Side-chain replacements in a nanobody against a Lysobacter DUF4189 protein

The target is a DUF4189 domain-containing protein from Lysobacter. The binding site is mostly helical, mixing hydrophobic and polar side chains, with a strand and nearby loops also contributing. The binder is a 118-residue nanobody.

Target sequence: MKHLSKRSALAPLLLAAALFAPAASAEPHTNFVYGSGAWADETTATVIAINQAITVCQQSGGSVLFGYTVVARQFIHPNWGITVAIRCQYP

Starting nanobody: QVQLVESGGGLVQAGGSLRLSCAASGFIPGINVTAWFRRAPGKEREFVAAIFQIDGKTFYTDSVKGRFTISRDHAKNTVSLQMNSLRPEDTAVYYCATVLGLGFFKYWGQGTRVTVSA

Co-folded model of the target and the binder:
């Protein structure tokens, strides 16, 4: 019974919900998450970057959506450096 | 602890086929990608193929595209490399490798030898 106290001892809980995230968790939302990789060949660097992005998404509580985009690539001897973006969906 | 065991290597004539398997023991939730690398005598280890667990996306080095196919067996927690149209330059020790969490390919098997004779 949530009416154990008619005095608004629960006002801080209601105020905190209204002030910080009144509807932020009501629907799923999607953010980009980034990963970087470095390796002598570009394909391996890309695989490492994707793995990092997936790991970051999962560790932040999200679910990975299909697909990735290379957002940076450069050769800095002796390695390729690759950064990718993936979409990460949050409940 | 992740342990990877490769199998399926051997001696084959050029133009032939072999199927390599990589079995992971002690399954660990967090393996996102499994890859095959190879090392020919006197050369550095080079990337061959990779497959992502979550969506099955595959990657190949250029020299094996169209000849090698990496695949996964969800029921057996194994990853396989089907190698067709083998050439003498494919001769190498083949290693499977994986990443646990953030970072680089950290976990490696002991390797399985593939010899392709002319």

The structures and binding outcomes here are all predictions, with no experimental measurements behind them. Numbering runs sequentially along each chain and follows no antibody scheme. Each design is made from, and compared with, the best one so far, called the parent.

For the starting binder, F52V is predicted to hinder binding severely. The parent's Phe52, in CDR2, lies against Val47, Ile50, Asn51 and Ile54 of the target helix. With valine there is no reliable model of the complex, perhaps because so short a side chain cannot span that patch.

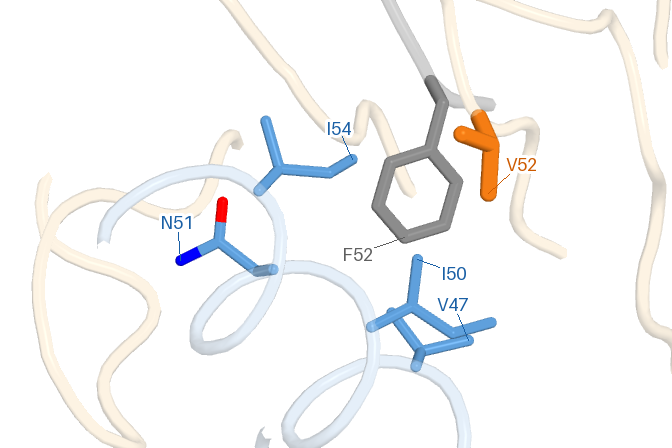
F52V beside target Val47, Ile50, Asn51 and Ile54, with the old side chain gray, the new one orange and target residues blue. Only one of the repeated predictions is pictured each time, with dashes for its possible hydrogen bonds; the text goes by what most predictions agree on, which may be fewer bonds.

Given N32D, the design is expected to fall far short of the parent. Asn32 in CDR1 hydrogen-bonds to target Asn51 and Thr55, whereas the aspartate design has no convincing bound arrangement. Aspartate is similar in shape, but its charge and lack of a side-chain hydrogen-bond donor may suit these partners poorly.

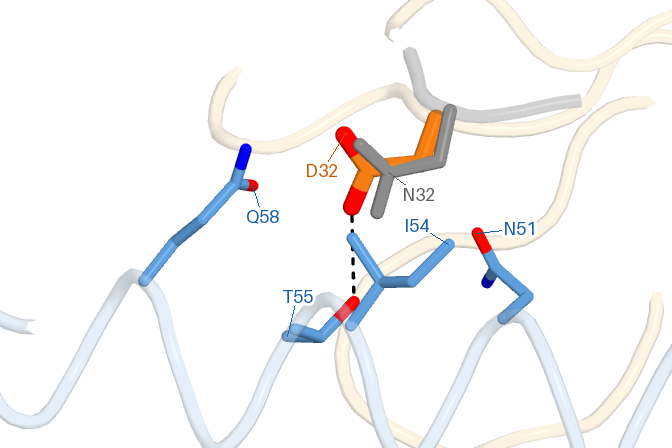
N32D beside target Asn51, Ile54, Thr55 and Gln58.

With F59D, predicted binding goes down sharply. Phe59 in CDR2 covers target Thr43, Val47, Ile50 and Tyr68, and the new design cannot be placed with confidence. A small, charged group is probably a poor match for this largely nonpolar surface.

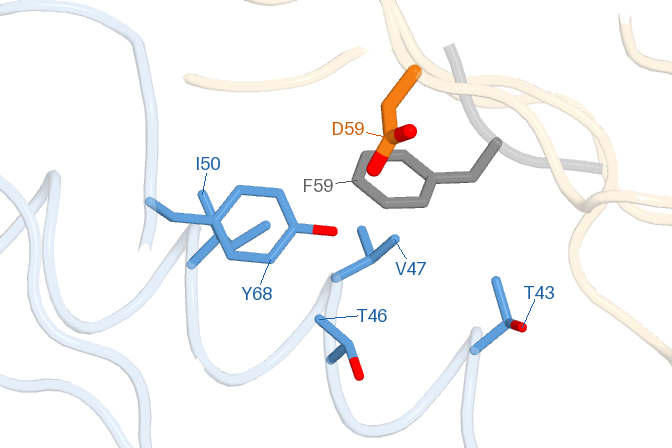
F59D beside target Thr43, Thr46, Val47, Ile50 and Tyr68.

Introducing K106N increases predicted affinity, and this design becomes the parent. Neither residue at this CDR3 position keeps contact with the target, so the effect looks indirect. Binder Asn32 gains a hydrogen bond to target Gln58, and binder Ile54 meets the target's own Ile54, while Asn32 and the binder's Gly101 backbone lose their bonds to target Asn51.

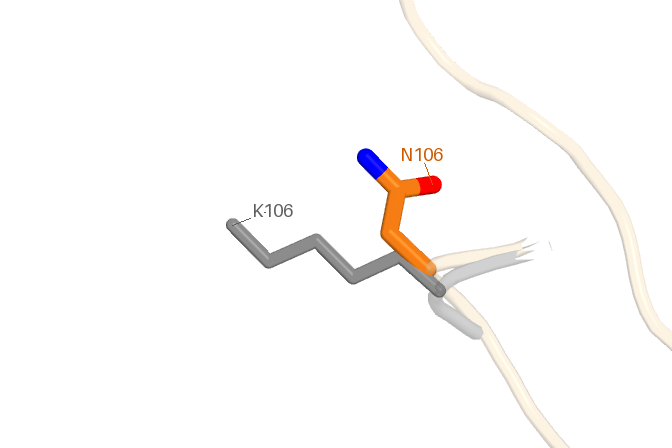
K106N, with no target residue near enough to draw.

On this new parent, F59I greatly hinders modelled binding. Of the ring's target partners, isoleucine keeps only Val47, giving up Thr43, Ile50 and Tyr68. Other contacts shift too, with framework Phe37 leaving target Trp39. Hydrophobicity alone seems insufficient at position 59.

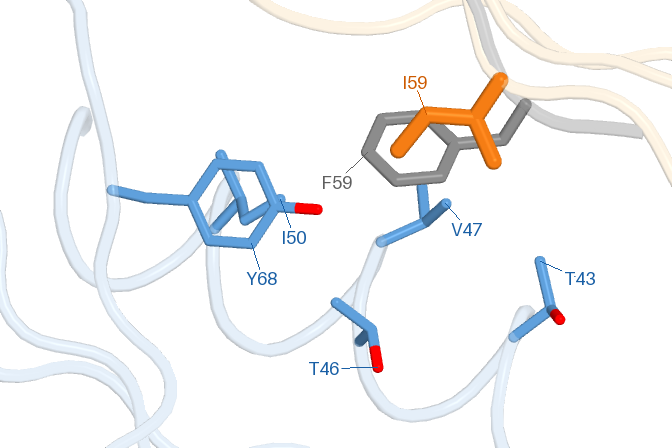
F59I beside target Thr43, Thr46, Val47, Ile50 and Tyr68.

The F52Y design is expected to trail the parent by a wide margin. Tyrosine adds only a hydroxyl to the ring that rests on the target helix, yet no dependable complex emerges. The site may lack room for that group, or a partner to bond with it.

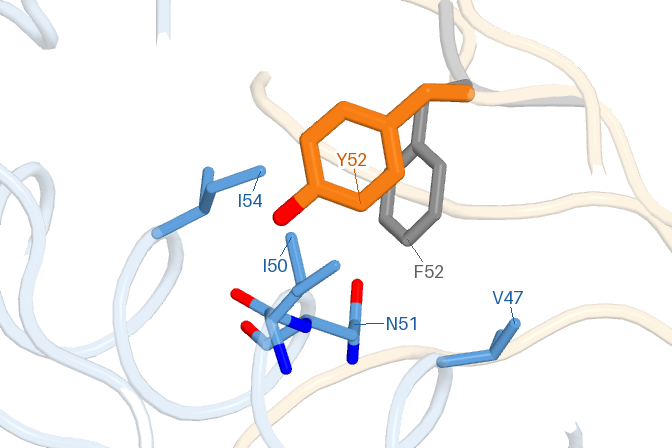
F52Y laid onto the parent's pose, beside target Val47, Ile50, Asn51 and Ile54.

With A50Y, computed binding drops steeply. Ala50 in CDR2 sits against target Val47, and the tyrosine design finds no clear placement. Where a methyl group already reaches the target, a large ring probably crowds the interface.

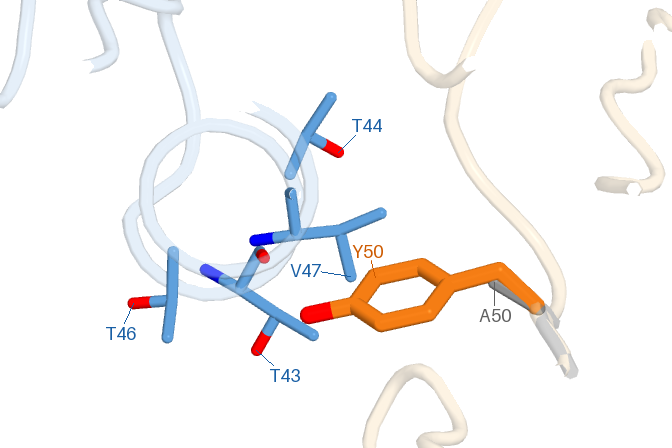
A50Y laid onto the parent's pose, beside target Thr43, Thr44, Thr46 and Val47.

Introducing N32W greatly decreases predicted affinity. In this parent, Asn32 touches target Ile54 and hydrogen-bonds to target Gln58; with tryptophan, the binding geometry is uncertain. A bulky indole is unlikely to reproduce the fit of a small amide.

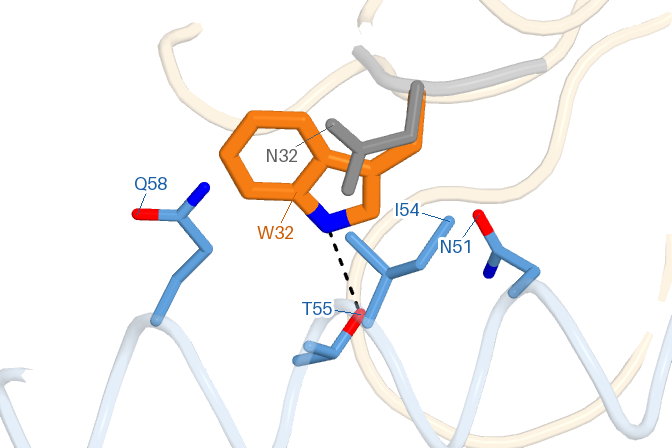
N32W beside target Asn51, Ile54, Thr55 and Gln58.

For this binder, I54W is predicted to be about neutral, and the parent stays. The CDR2 isoleucine contacts target Ile54, Val64 and Phe66. Tryptophan keeps only Val64 but adds a hydrogen bond to its backbone, so gains and losses may roughly cancel.

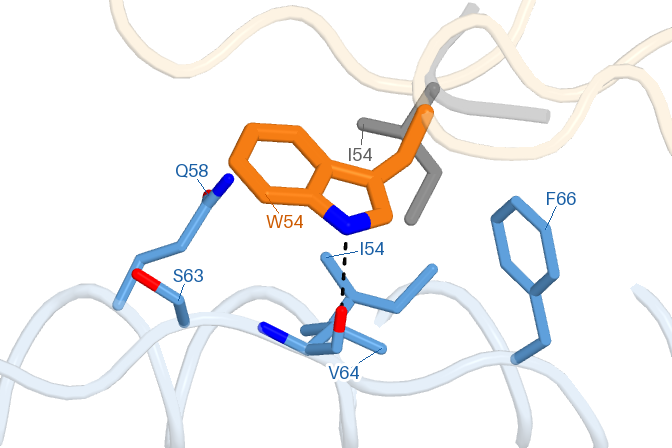
I54W beside target Ile54, Gln58, Ser63, Val64 and Phe66.

Given V99R, the design is expected to bind far less well than the parent. Val99 in CDR3 only grazes target Asn51, but arginine leaves no trustworthy bound model. A light contact evidently need not mean there is space for a long, charged side chain.

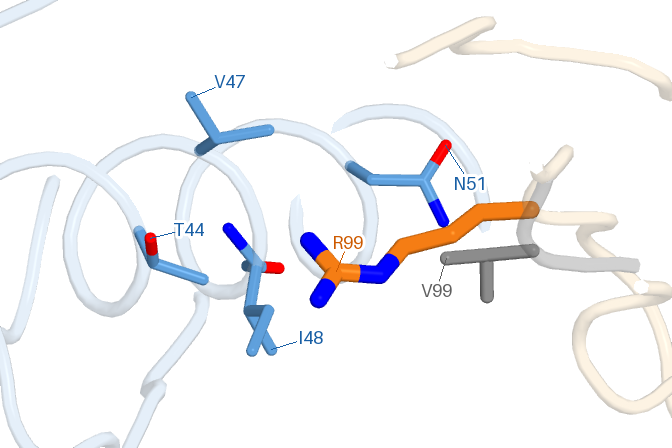
V99R laid onto the parent's pose, beside target Thr44, Val47, Ile48 and Asn51.

With Q53K, predicted binding goes up, and the replacement joins K106N in the parent. Neither glutamine nor lysine at this CDR2 position makes a lasting target contact. Binder Phe104 newly reaches target Ala38, but the contacts offer no clear explanation for the gain.

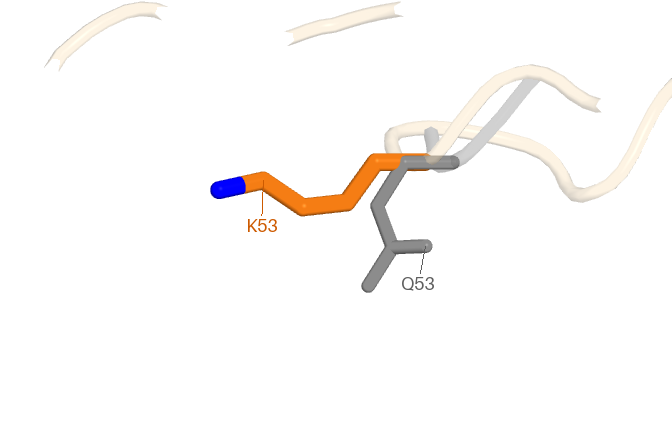
Q53K, with no target residue near enough to draw.

Introducing G101Q lowers computed affinity. Gly101 in CDR3 brushes target Asn51 and Thr55, while glutamine brushes only Thr55. Binder Phe104 also loses target Ala38 and Ile48, which suggests that adding a side chain changes how the loop sits.

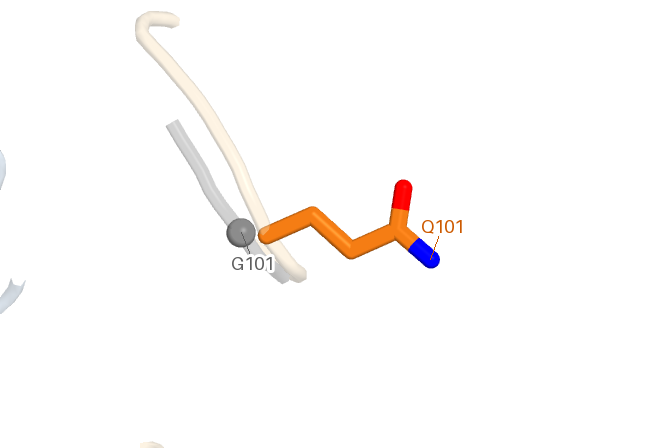
G101Q, with no target residue near enough to draw.

N32T strongly hinders predicted binding. Threonine stays against target Ile54 but trades asparagine's hydrogen bonds to target Thr55 and Gln58 for one to Asn51. CDR3 also loses contacts with target Gln52 and Ala38. The shorter, branched side chain apparently cannot stand in for the amide.

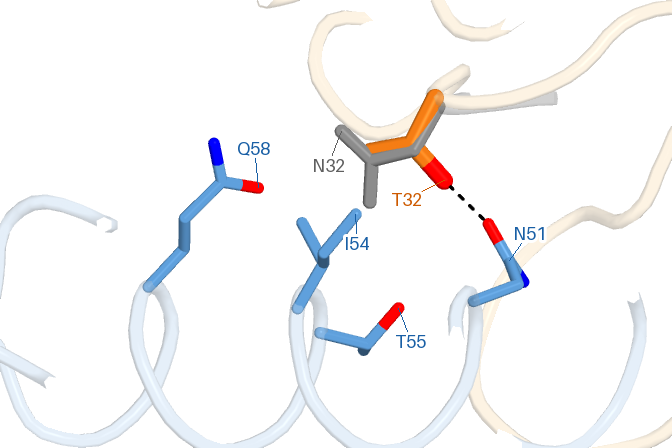
N32T beside target Asn51, Ile54, Thr55 and Gln58.

Given F104S, the design is expected to surpass the parent, and it is carried forward. Phe104 in CDR3 rests on target Ala38 and Ile48, whereas serine only skims target Trp39 and Ile48. Binder Leu102 also loses target Gln52. These lighter contacts do not explain the improvement, though a smaller residue might let the loop settle more easily.

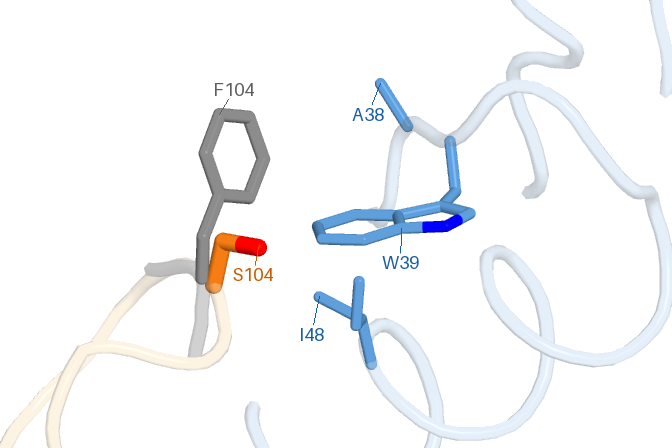
F104S beside target Ala38, Trp39 and Ile48.

With F59I, now on the Q53K+F104S+K106N parent, modelled binding goes down. Isoleucine again holds only target Val47. The penalty is milder than before, possibly because binder Lys57 now reaches target Tyr68, one of the ring's former partners.

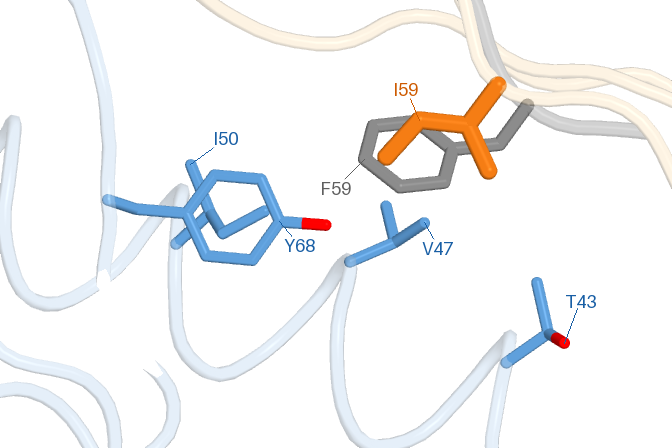
F59I beside target Thr43, Val47, Ile50 and Tyr68.

Introducing G30R leaves predicted affinity about unchanged, and it is not kept. Neither glycine nor arginine at this CDR1 position consistently engages the target, which may explain the tolerance. Binder Ile54 loses target Phe66 at no evident cost.

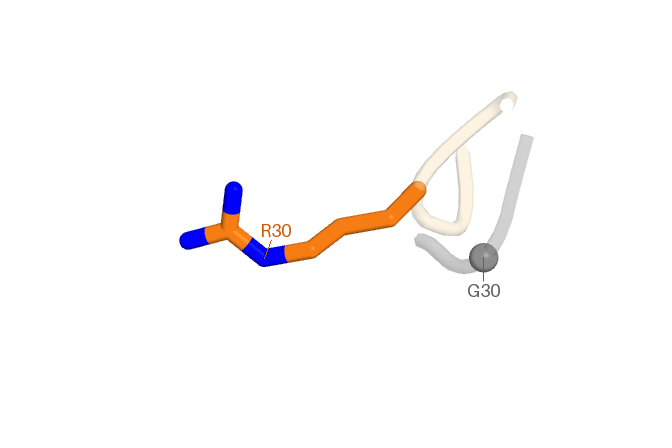
G30R, with no target residue near enough to draw.

For this binder, S104D is computed to be roughly neutral, so serine stays. Aspartate rests against target Trp39, where serine lightly touches Trp39 and Ile48. The position seems to accept either small polar residue.

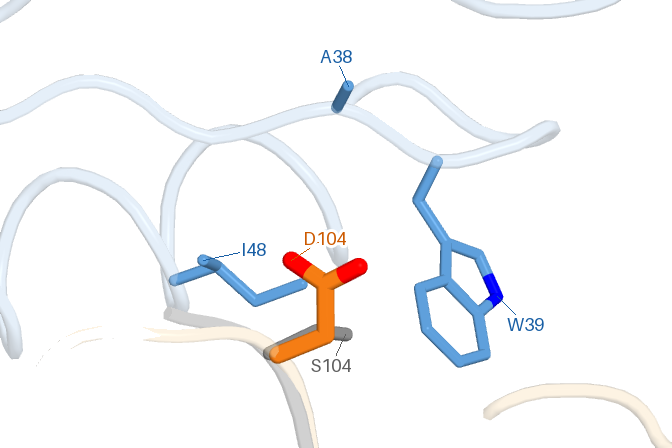
S104D beside target Ala38, Trp39 and Ile48.

The V33N design is expected to fall far below the parent. Val33 in CDR1 nestles against target Asn51, and asparagine yields no credible complex. Although that target residue is polar, valine's branched, nonpolar shape may matter more here than a possible hydrogen bond.

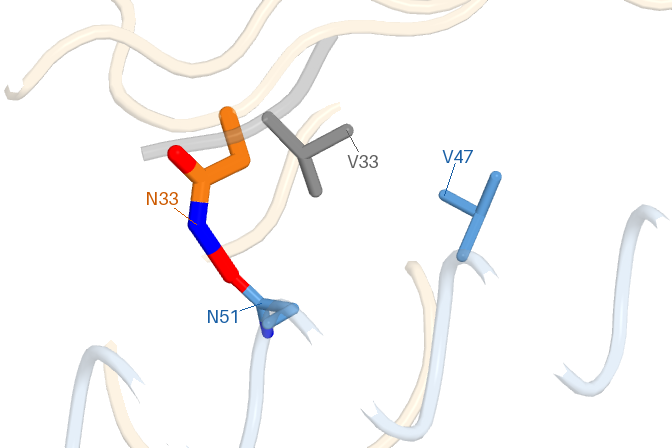
V33N beside target Val47 and Asn51.

With F52L, predicted binding falls. Phenylalanine covers target Val47, Ile50, Asn51 and Ile54, while leucine makes only glancing contact with Ile50 and Ile54. Together with valine and tyrosine, this suggests a need for a broad ring without a polar tip.

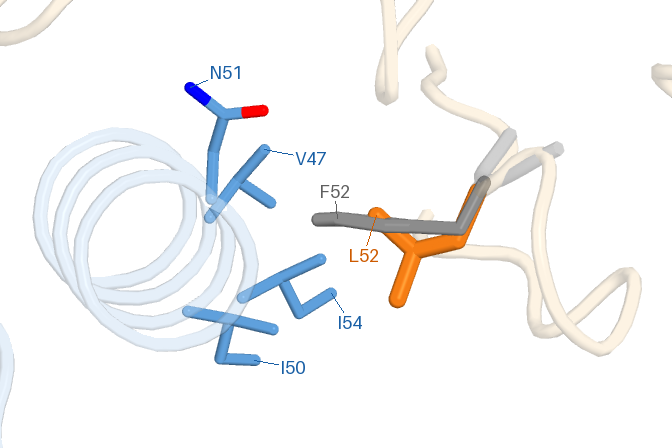
F52L beside target Val47, Ile50, Asn51 and Ile54.

The best design in the series is Q53K+F104S+K106N. It is predicted to bind far better than the starting nanobody, and its interface is modelled with confidence.

Final sequence: QVQLVESGGGLVQAGGSLRLSCAASGFIPGINVTAWFRRAPGKEREFVAAIFKIDGKTFYTDSVKGRFTISRDHAKNTVSLQMNSLRPEDTAVYYCATVLGLGSFNYWGQGTRVTVSA

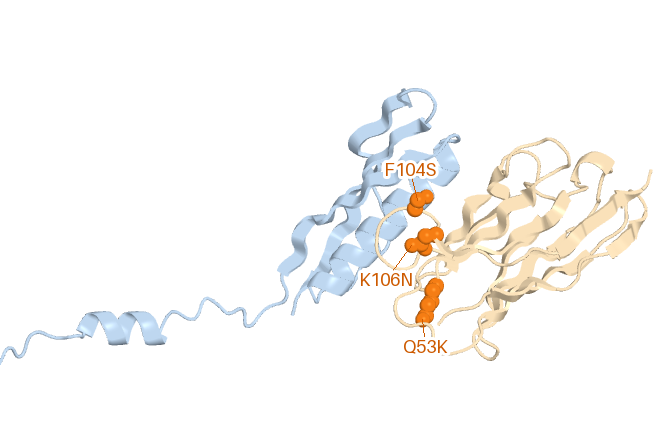
The final complex, with the target pale blue, the binder pale orange and side chains that differ from the start as orange spheres.

Against this target, the predictions favor a close, nonpolar fit around Val47 and Ile50 of the helix. On the binder, that means phenylalanine at both 52 and 59, with a small Ala50 alongside. They also favor binder Val33 against target Asn51, and binder Asn32 offering its amide to target Gln58.

The binder's framework Phe37 and Phe47 and its CDR3 Leu102 and Phe105 add hydrophobic contacts, and its Asp55 meets target Phe66, though no design tests these positions. Binder position 54, beside target Val64, takes isoleucine or tryptophan about equally. A small polar residue is preferred at binder position 104, as are Lys53 and Asn106, both without steady target contact.

The predictions argue against shrinking the binder's rings at 52 and 59, adding a hydroxyl at 52, replacing the amide at 32, making 33 polar, or putting large side chains in place of Ala50, Val99 or Gly101.